The target is a transcription factor zinc-finger domain-containing protein from Methanomicrobiales.

Target sequence: MNGVNSCPRCSGHAVFKIEPSGRSHKSGYFQCPNCGLKLGEVVATNAVPDSAIQEYAAISWDRKAQRWRPEDE

Starting nanobody, numbered sequentially along the chain: QVQLQESGGGLVQAGGSLRLSCAASGTDTGVNHAGWYRQAPGKERELVASINPGFGASYADSVKGRFTISRDNAKNTVYLQMNSLKPEDTAVYYCAVYDFSGLENGKARDYWGQGTQVTVSS

A model of the two together, with the target as the first chain:
């Protein structure tokens, strides 16, 4: 559940990050620490639990990683 | 429109129990991702319990072992079973549902009930 598919660019292991997005929102996403690829961003109000954001961001990463191609950059 | 209706609050003696219900309507995603929050006068709203398909249930330290979140997807209802209640649990309790089906941009939405008062007397 906390794991995601390997980074489609470099096969690294993406990690979940969360950061402020303005005063009332936050952004959660997975990012590969080896190559920097960022996929699966979820924006939510500050009230939404980080765990719920992480769960959906992981799903979003897997979907986008499955379709990722070098020319999409 | 998503609408949430809480029920089950009231006045109870310390040590007692209450079961809160939150019925959702108008939702495409049901109550798969939901939480209970509380706000006492003069304090910030705090997350008490949340439930997700992948992570399951999570609880604030102050309620672990006493409160249980659950859901019935057939009824689109989220519950909070509150046992061994303490005066410190006195607050307005709000349910929330988080909707991650915001299709185009991964933008989550959160929907809130109006709240139900829980008062625990010593």
């Amino acid at each position: 559940m906390n794991g995601v598919n390997s980074c489609p660019r470099c096969s690294g292991h993406a990690v979940f990050k969360i950061e402020p997005s303005g005063r009332s929102h936050k952004s959660g996403y997975f990012q590969c620490p080896n190559c920097g690829l960022k996929l699966g961003e979820v924006v939510a109000t500050n009230a939404v639990p980080d765990s719920a954001i992480q769960e959906y961001a992981a799903i979003s990463w897997d979907r986008k990683a499955q379709r990722w191609r070098p020319e999409d950059e | 429109q998503v609408q949430l209706q809480e029920s089950g609050g009231g006045l109870v003696q310390a040590g007692g129990s209450l079961r809160l219900s939150c019925a959702a309507s108008g939702t495409d995603t049901g109550v798969n991702h939901a939480g209970w929050y509380r706000q006492a006068p003069g304090k910030e709203r705090e997350l008490v319990a949340s439930i997700n398909p992948g992570f399951g249930a999570s609880y604030a330290d102050s309620v672990k072992g006493r409160f249980t979140i659950s859901r019935d997807n057939a009824k689109n209802t989220v519950y909070l079973q509150m046992n061994s209640l303490k005066p410190e649990d006195t607050a307005v309790y709000y349910c929330a549902v988080y909707d991650f089906s915001g299709l185009e941009n991964g933008k989550a939405r959160d929907y809130w009930g109006q709240g139900t008062q829980v008062t625990v007397s010593s």

All structures and binding effects here are computed, and experiments might show something different.

## Round 1

For the F55Y/G106L variant, the predicted strength of binding shrinks. In the parent, the best design so far, F55 of CDR2 rests against target M1, S51, Q54 and E55, while G106 of CDR3 makes a backbone-to-backbone hydrogen bond with target V43. The variant has no reliable pose, so its contacts are unknown. Leucine may disturb the backbone pairing, since glycine allows conformations that other residues resist.

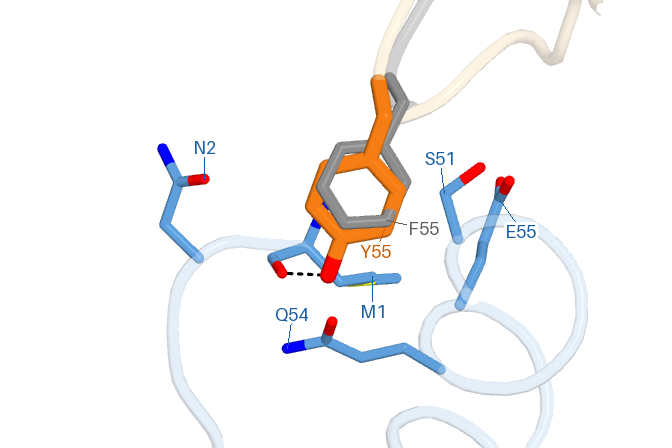
F55Y near target M1, S51, Q54 and E55, with the old side chain gray, the new one orange and target residues blue. Each close-up shows one of several predicted models, with close polar atoms joined by dashes; a bond that most other predictions lack is treated as absent in the text.

## Round 2

Within the binder, G54S and Y98V decrease the predicted affinity. The parent's G54, in CDR2, hydrogen bonds through its backbone to target E55, and Y98, in CDR3, lies against target V48 and P49. The variant's placement is uncertain, but valine plausibly covers less of that nonpolar patch than an aromatic ring does.

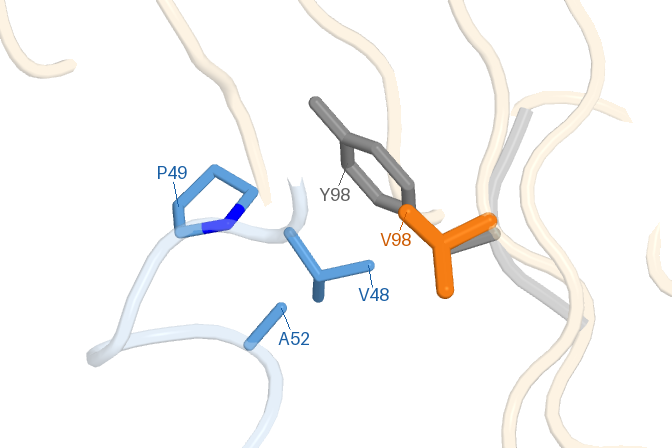
Y98V beside target V48, P49 and A52.

## Round 3

With N52S, F55R, Y98P and N105G, predicted affinity falls sharply. In the parent, N52 of CDR2 contacts target A52, and N105 of CDR3 only grazes target E41. The variant also gives up the rings at 55 and 98 and finds no dependable pose. Lost aromatic packing is a reasonable suspect, though no single mutation can be blamed.

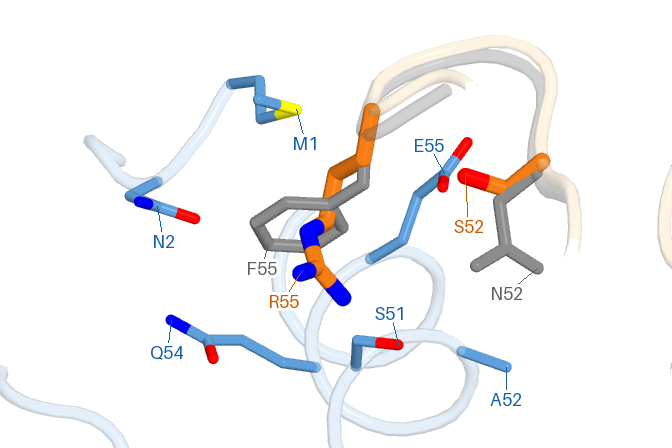
F55R and N52S, laid onto the parent's pose, near target M1, S51, A52 and E55.

## Round 4

The G54A/F100W variant looks like a much worse binder than the parent in the prediction. F100, in CDR3, nestles among target V42, A52, I53 and Y56, and its backbone hydrogen bonds to Y56. Tryptophan may be too bulky for this hydrophobic site, but the pose is unresolved and the added methyl at 54 could contribute.

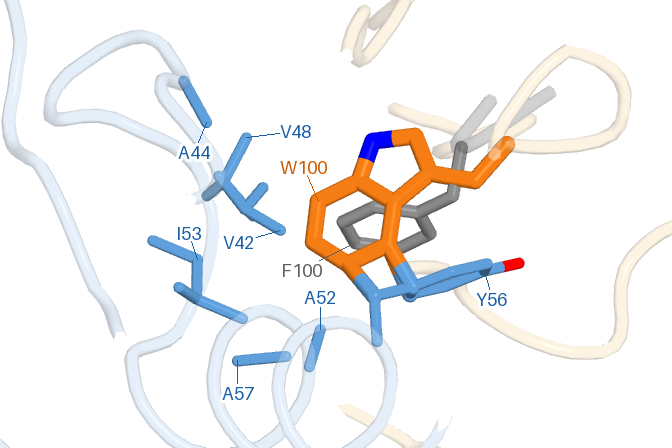
F100W among target V42, A52, I53 and Y56.

## Round 5

In the S50N/Y98L variant, predicted recognition of the target is far poorer. S50, in CDR2, only brushes target P49 and S51. No trustworthy pose emerges. Leucine keeps position 98 hydrophobic but may fit target V48 and P49 less well than a flat ring, or asparagine may crowd position 50.

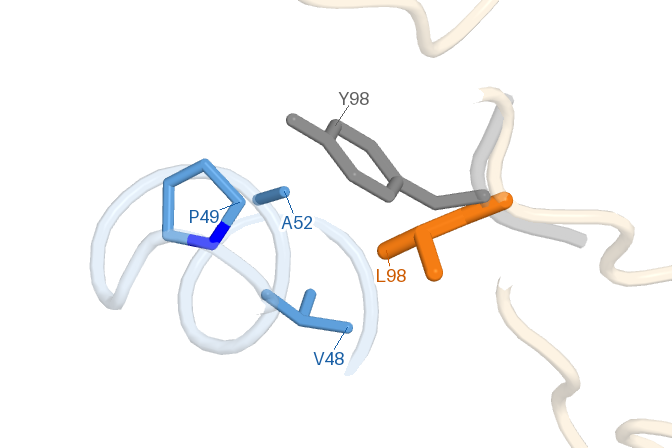
Y98L, laid onto the parent's pose, beside target V48, P49 and A52.

## Round 6

For the G54N/F55Y variant, the predicted strength of binding stays about the same. N54 keeps the backbone hydrogen bond to target E55 and adds packing and a side-chain bond to it. Y55 retains the old ring's contacts and gains hydrogen bonds to target E55 and the backbone of M1. These bonds may only repay the cost of taking polar groups out of water. Tyrosine's acceptance here also points toward G106L as the problem in round 1. The parent is kept.

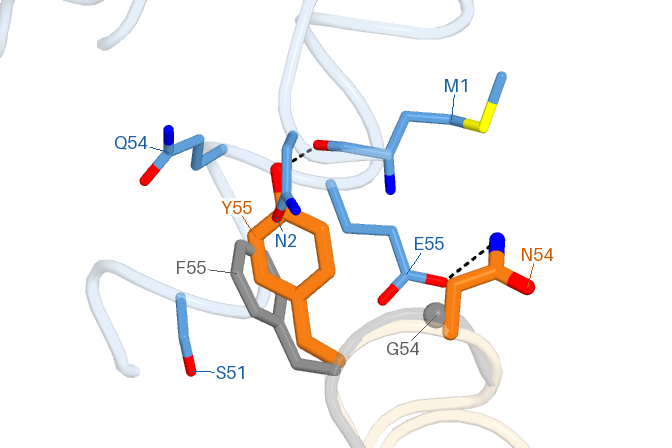
F55Y and G54N near target M1, S51, Q54 and E55.

## Round 7

Together, S50G, N52K, F55D and Y98K greatly decrease the binder's predicted affinity, and leave its position uncertain. The parent's F55 lies next to target E55, which could repel an aspartate, while lysine at 98 would bring a charge to nonpolar target V48 and P49. Both seem poor chemical matches.

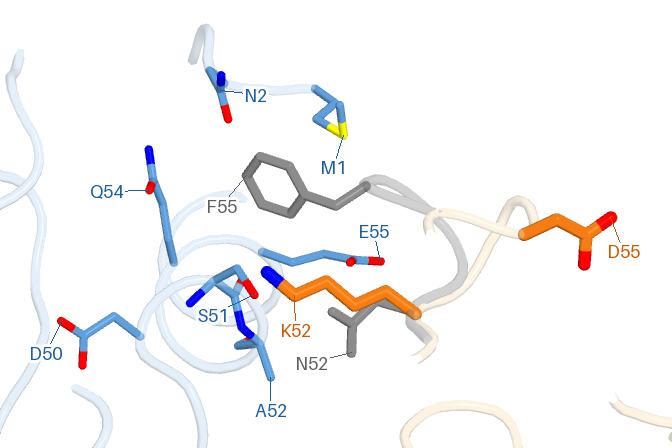
F55D and N52K, laid onto the parent's pose, near target D50, S51, A52 and E55.

## Round 8

With H33N, G54A, Y98E and F100Y, predicted affinity drops steeply. H33, in CDR1, makes only glancing contact with target A52 and E55 in the parent. The variant has no settled pose. A carboxylate at 98 and a hydroxyl at 100 would both face largely hydrophobic surfaces, where burying them is probably costly.

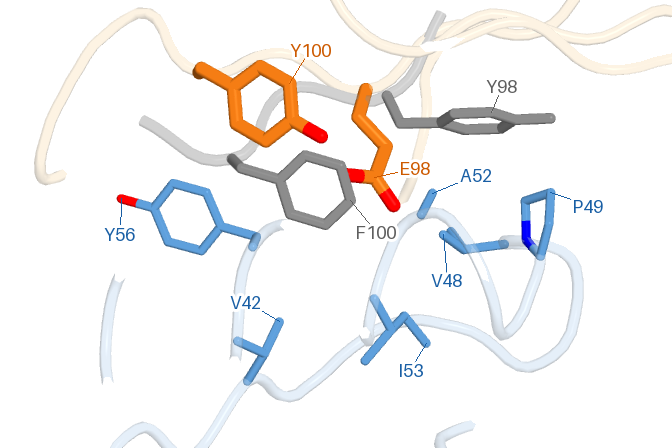
F100Y and Y98E, laid onto the parent's pose, near target V48, P49, I53 and Y56.

## Round 9

The S50V/G54M variant is predicted to be a worse binder than the parent. Both mutations enlarge small CDR2 residues, one at the margin of target P49 and S51, the other bonded through its backbone to target E55. Methionine offers that carboxylate no side-chain hydrogen bond, but without a reliable pose the cause stays open.

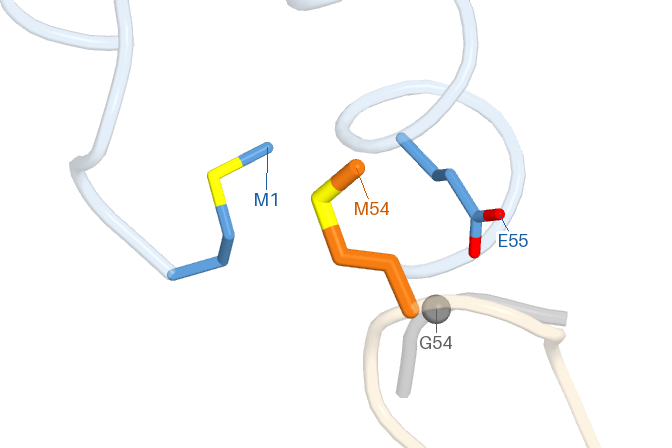
G54M near target M1 and E55.

## Round 10

In the P53I/A108I variant, predicted recognition of the target is far better. The parent's A108, in CDR3, pairs its backbone with target V43 and touches A44. I108 keeps both contacts and extends to target V42, V48, I53 and Y56, apparently filling hydrophobic space that alanine leaves empty. Binder H33 and Y98 gain contacts with target Y56, while F100 loses target A52.

Position 53, in CDR2, only skims target E55 before and after. I108 is therefore the likelier source of the gain, although removing proline could also alter the loop. Both mutations pass into the new parent.

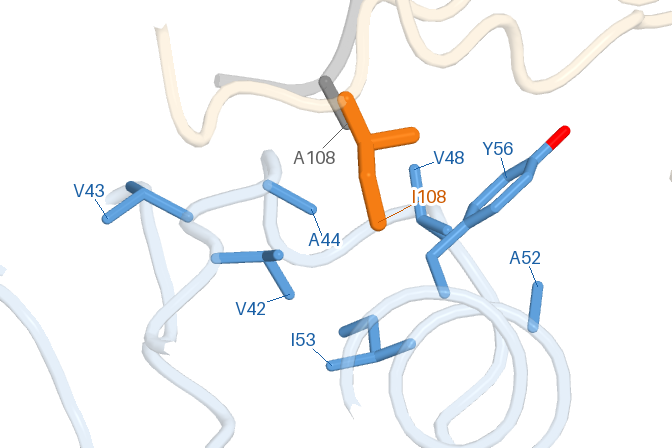
A108I among target V42, A44, V48, I53 and Y56.

## Round 11

For the H33N/Y98E/D99H/L103N variant, the predicted strength of binding shrinks greatly. In this parent, H33 packs against target A52, E55 and Y56 and hydrogen bonds to the last two. In CDR3, Y98 covers target V48, P49 and A52, D99 grazes target Y56, and L103 leans on target S60 and R63. The variant cannot be placed reliably, and its smaller polar residues at 33, 98 and 103 probably surrender much of this packing.

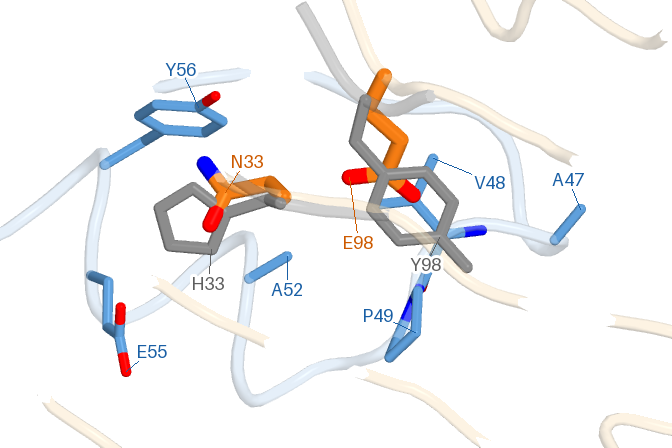
Y98E and H33N, laid onto the parent's pose, near target V48, P49, E55 and Y56.

## Round 12

Within the binder, N52S and D110N decrease the predicted affinity. Position 52 swaps a hydrogen bond to target S51 for one to E55. D110, in CDR3, hydrogen bonds to target T45 and packs against T45 and V48, whereas N110 keeps only V48. Framework L47 and W112 also lose target P49 and A47, respectively. New contacts from binder T29 to target Y56 and from binder F55 to target E55 seem not to compensate. The charged aspartate may be the better acceptor for the threonine hydroxyl.

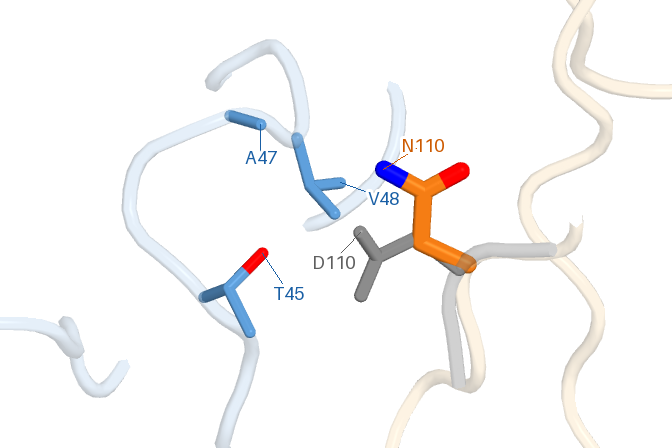
D110N beside target T45, A47 and V48.

## Round 13

With F100S and I108W, predicted affinity goes far down. Both parent residues meet target V42 and Y56, and I108 also reaches A44, V48 and I53. No convincing pose remains. Serine likely leaves a gap and tryptophan may overfill its site, suggesting that bulk cannot simply be moved between these positions.

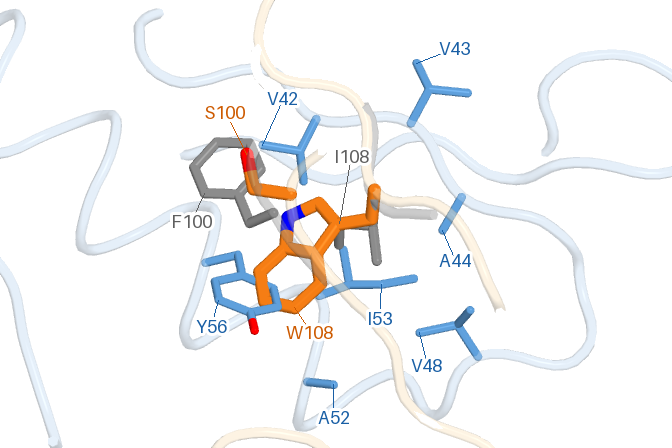
I108W and F100S, laid onto the parent's pose, among target V42, V48, I53 and Y56.

## Round 14

The Y98G/D110I variant looks, by prediction, like a much worse binder than the parent. Glycine removes the ring over target V48, P49 and A52, and isoleucine cannot replace aspartate's hydrogen bond to target T45. The pose is indeterminate, but the two losses plausibly loosen the same stretch of the target.

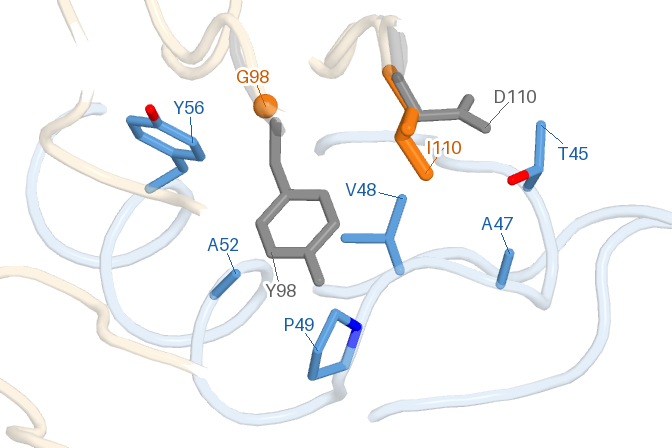
D110I and Y98G, laid onto the parent's pose, near target T45, V48 and P49.

## Round 15

In the N52I/G54S/L103I/K107I variant, predicted recognition of the target improves greatly. I52 trades a hydrogen bond to target S51 for packing against S51, A52 and E55. G54 has no steady contact in this parent, but S54 touches target M1 and bonds to E55 through both backbone and side chain. Serine's presence here suggests that Y98V drove the loss in round 2.

In CDR3, I103 packs against target Y56, I59 and R63, where leucine met S60 and R63. K107 only brushed target V43, whereas the backbone of I107 hydrogen bonds to target Y56, as do those of G102 and I103. F100 gains target A52 and E55, while binder H33 and Y98 lose target Y56 and L47 loses target P49. The loop seems to settle around Y56, perhaps steadied by the β-branched isoleucines. The credit cannot be divided, and all four mutations carry forward.

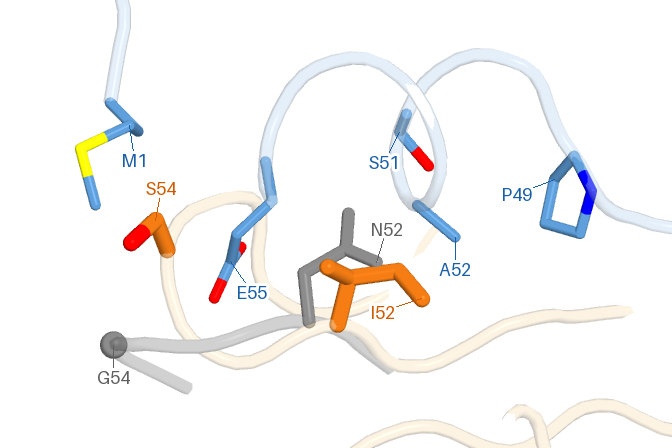
N52I and G54S near target M1, S51, A52 and E55.

## Round 16

For the I53K/Y98W variant, the predicted strength of binding shrinks markedly. K53 skims target E55 as isoleucine did, with no salt bridge. W98 covers target V48 and P49 as tyrosine did, and binder L47 regains P49. These contacts do not explain the loss.

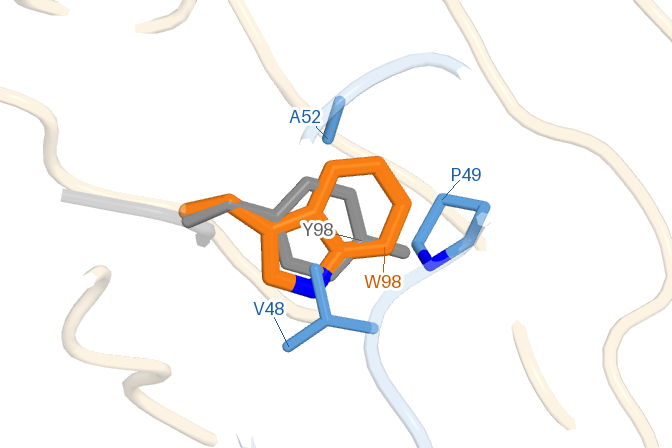
Y98W beside target V48, P49 and A52.

## Round 17

Together, Y98Q, F100W, I107Y and I108L strongly decrease the binder's predicted affinity. In the parent, Y98 covers target V48 and P49, F100 meets target A52, E55 and Y56, the I107 backbone bonds to Y56, and I108 sits among target V42, V48, A52, I53 and Y56. The variant has no secure pose. Although three replacements remain hydrophobic, their different shapes may spoil a close fit.

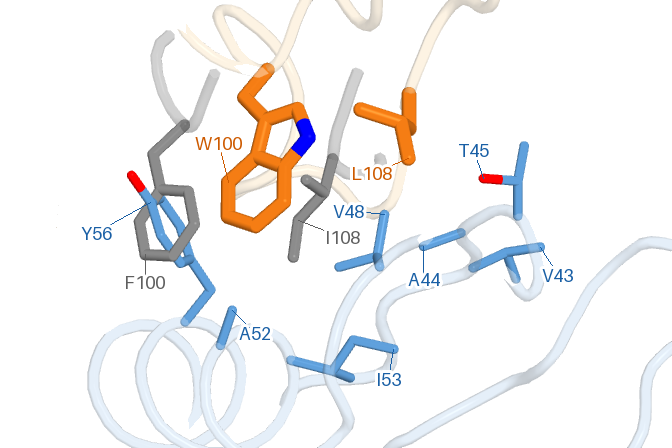
I108L and F100W, laid onto the parent's pose, among target V48, A52, I53 and Y56.

## The resulting design

The best design overall comes from round 15 and carries N52I, P53I, G54S, L103I, K107I and A108I. It is predicted to bind far better than the starting nanobody, with a confidently modelled interface.

Final sequence: QVQLQESGGGLVQAGGSLRLSCAASGTDTGVNHAGWYRQAPGKERELVASIIISFGASYADSVKGRFTISRDNAKNTVYLQMNSLKPEDTAVYYCAVYDFSGIENGIIRDYWGQGTQVTVSS

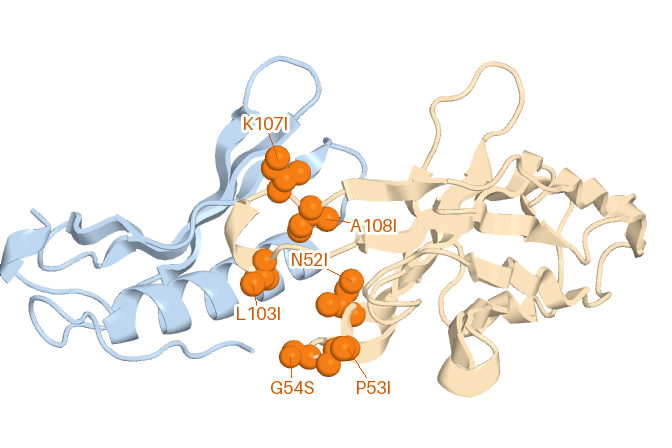
The final complex, with the target pale blue, the binder pale orange and side chains that differ from the start as orange spheres.

## What the target asks of a binder

The predictions favor well-fitted hydrophobic side chains in CDR3: isoleucine at 108 against target V42, V48, I53 and Y56, phenylalanine at 100 against A52 and Y56, and isoleucine at 103 against I59. They favor tyrosine at 98 over target V48 and P49. Every variant replacing it fares worse, though each carries other mutations too.

Polar contacts surround this packing. The binder's backbone at 106 and 108 pairs with target V43, and the loop's backbone gathers around target Y56. Binder D110 bonds to target T45, E104 forms salt bridges with target R63 and R67, and framework Y37 and W112 hold target A47. In CDR2, the favored combination is isoleucine at 52, serine at 54 facing target E55, and an aromatic ring at 55.

The predictions argue against tryptophan at 98, 100 or 108, against charges or much smaller residues on the hydrophobic patches, and against replacing G106 or D110. These cautions all rest on combined mutations, so they are firmer as a pattern than at any one position.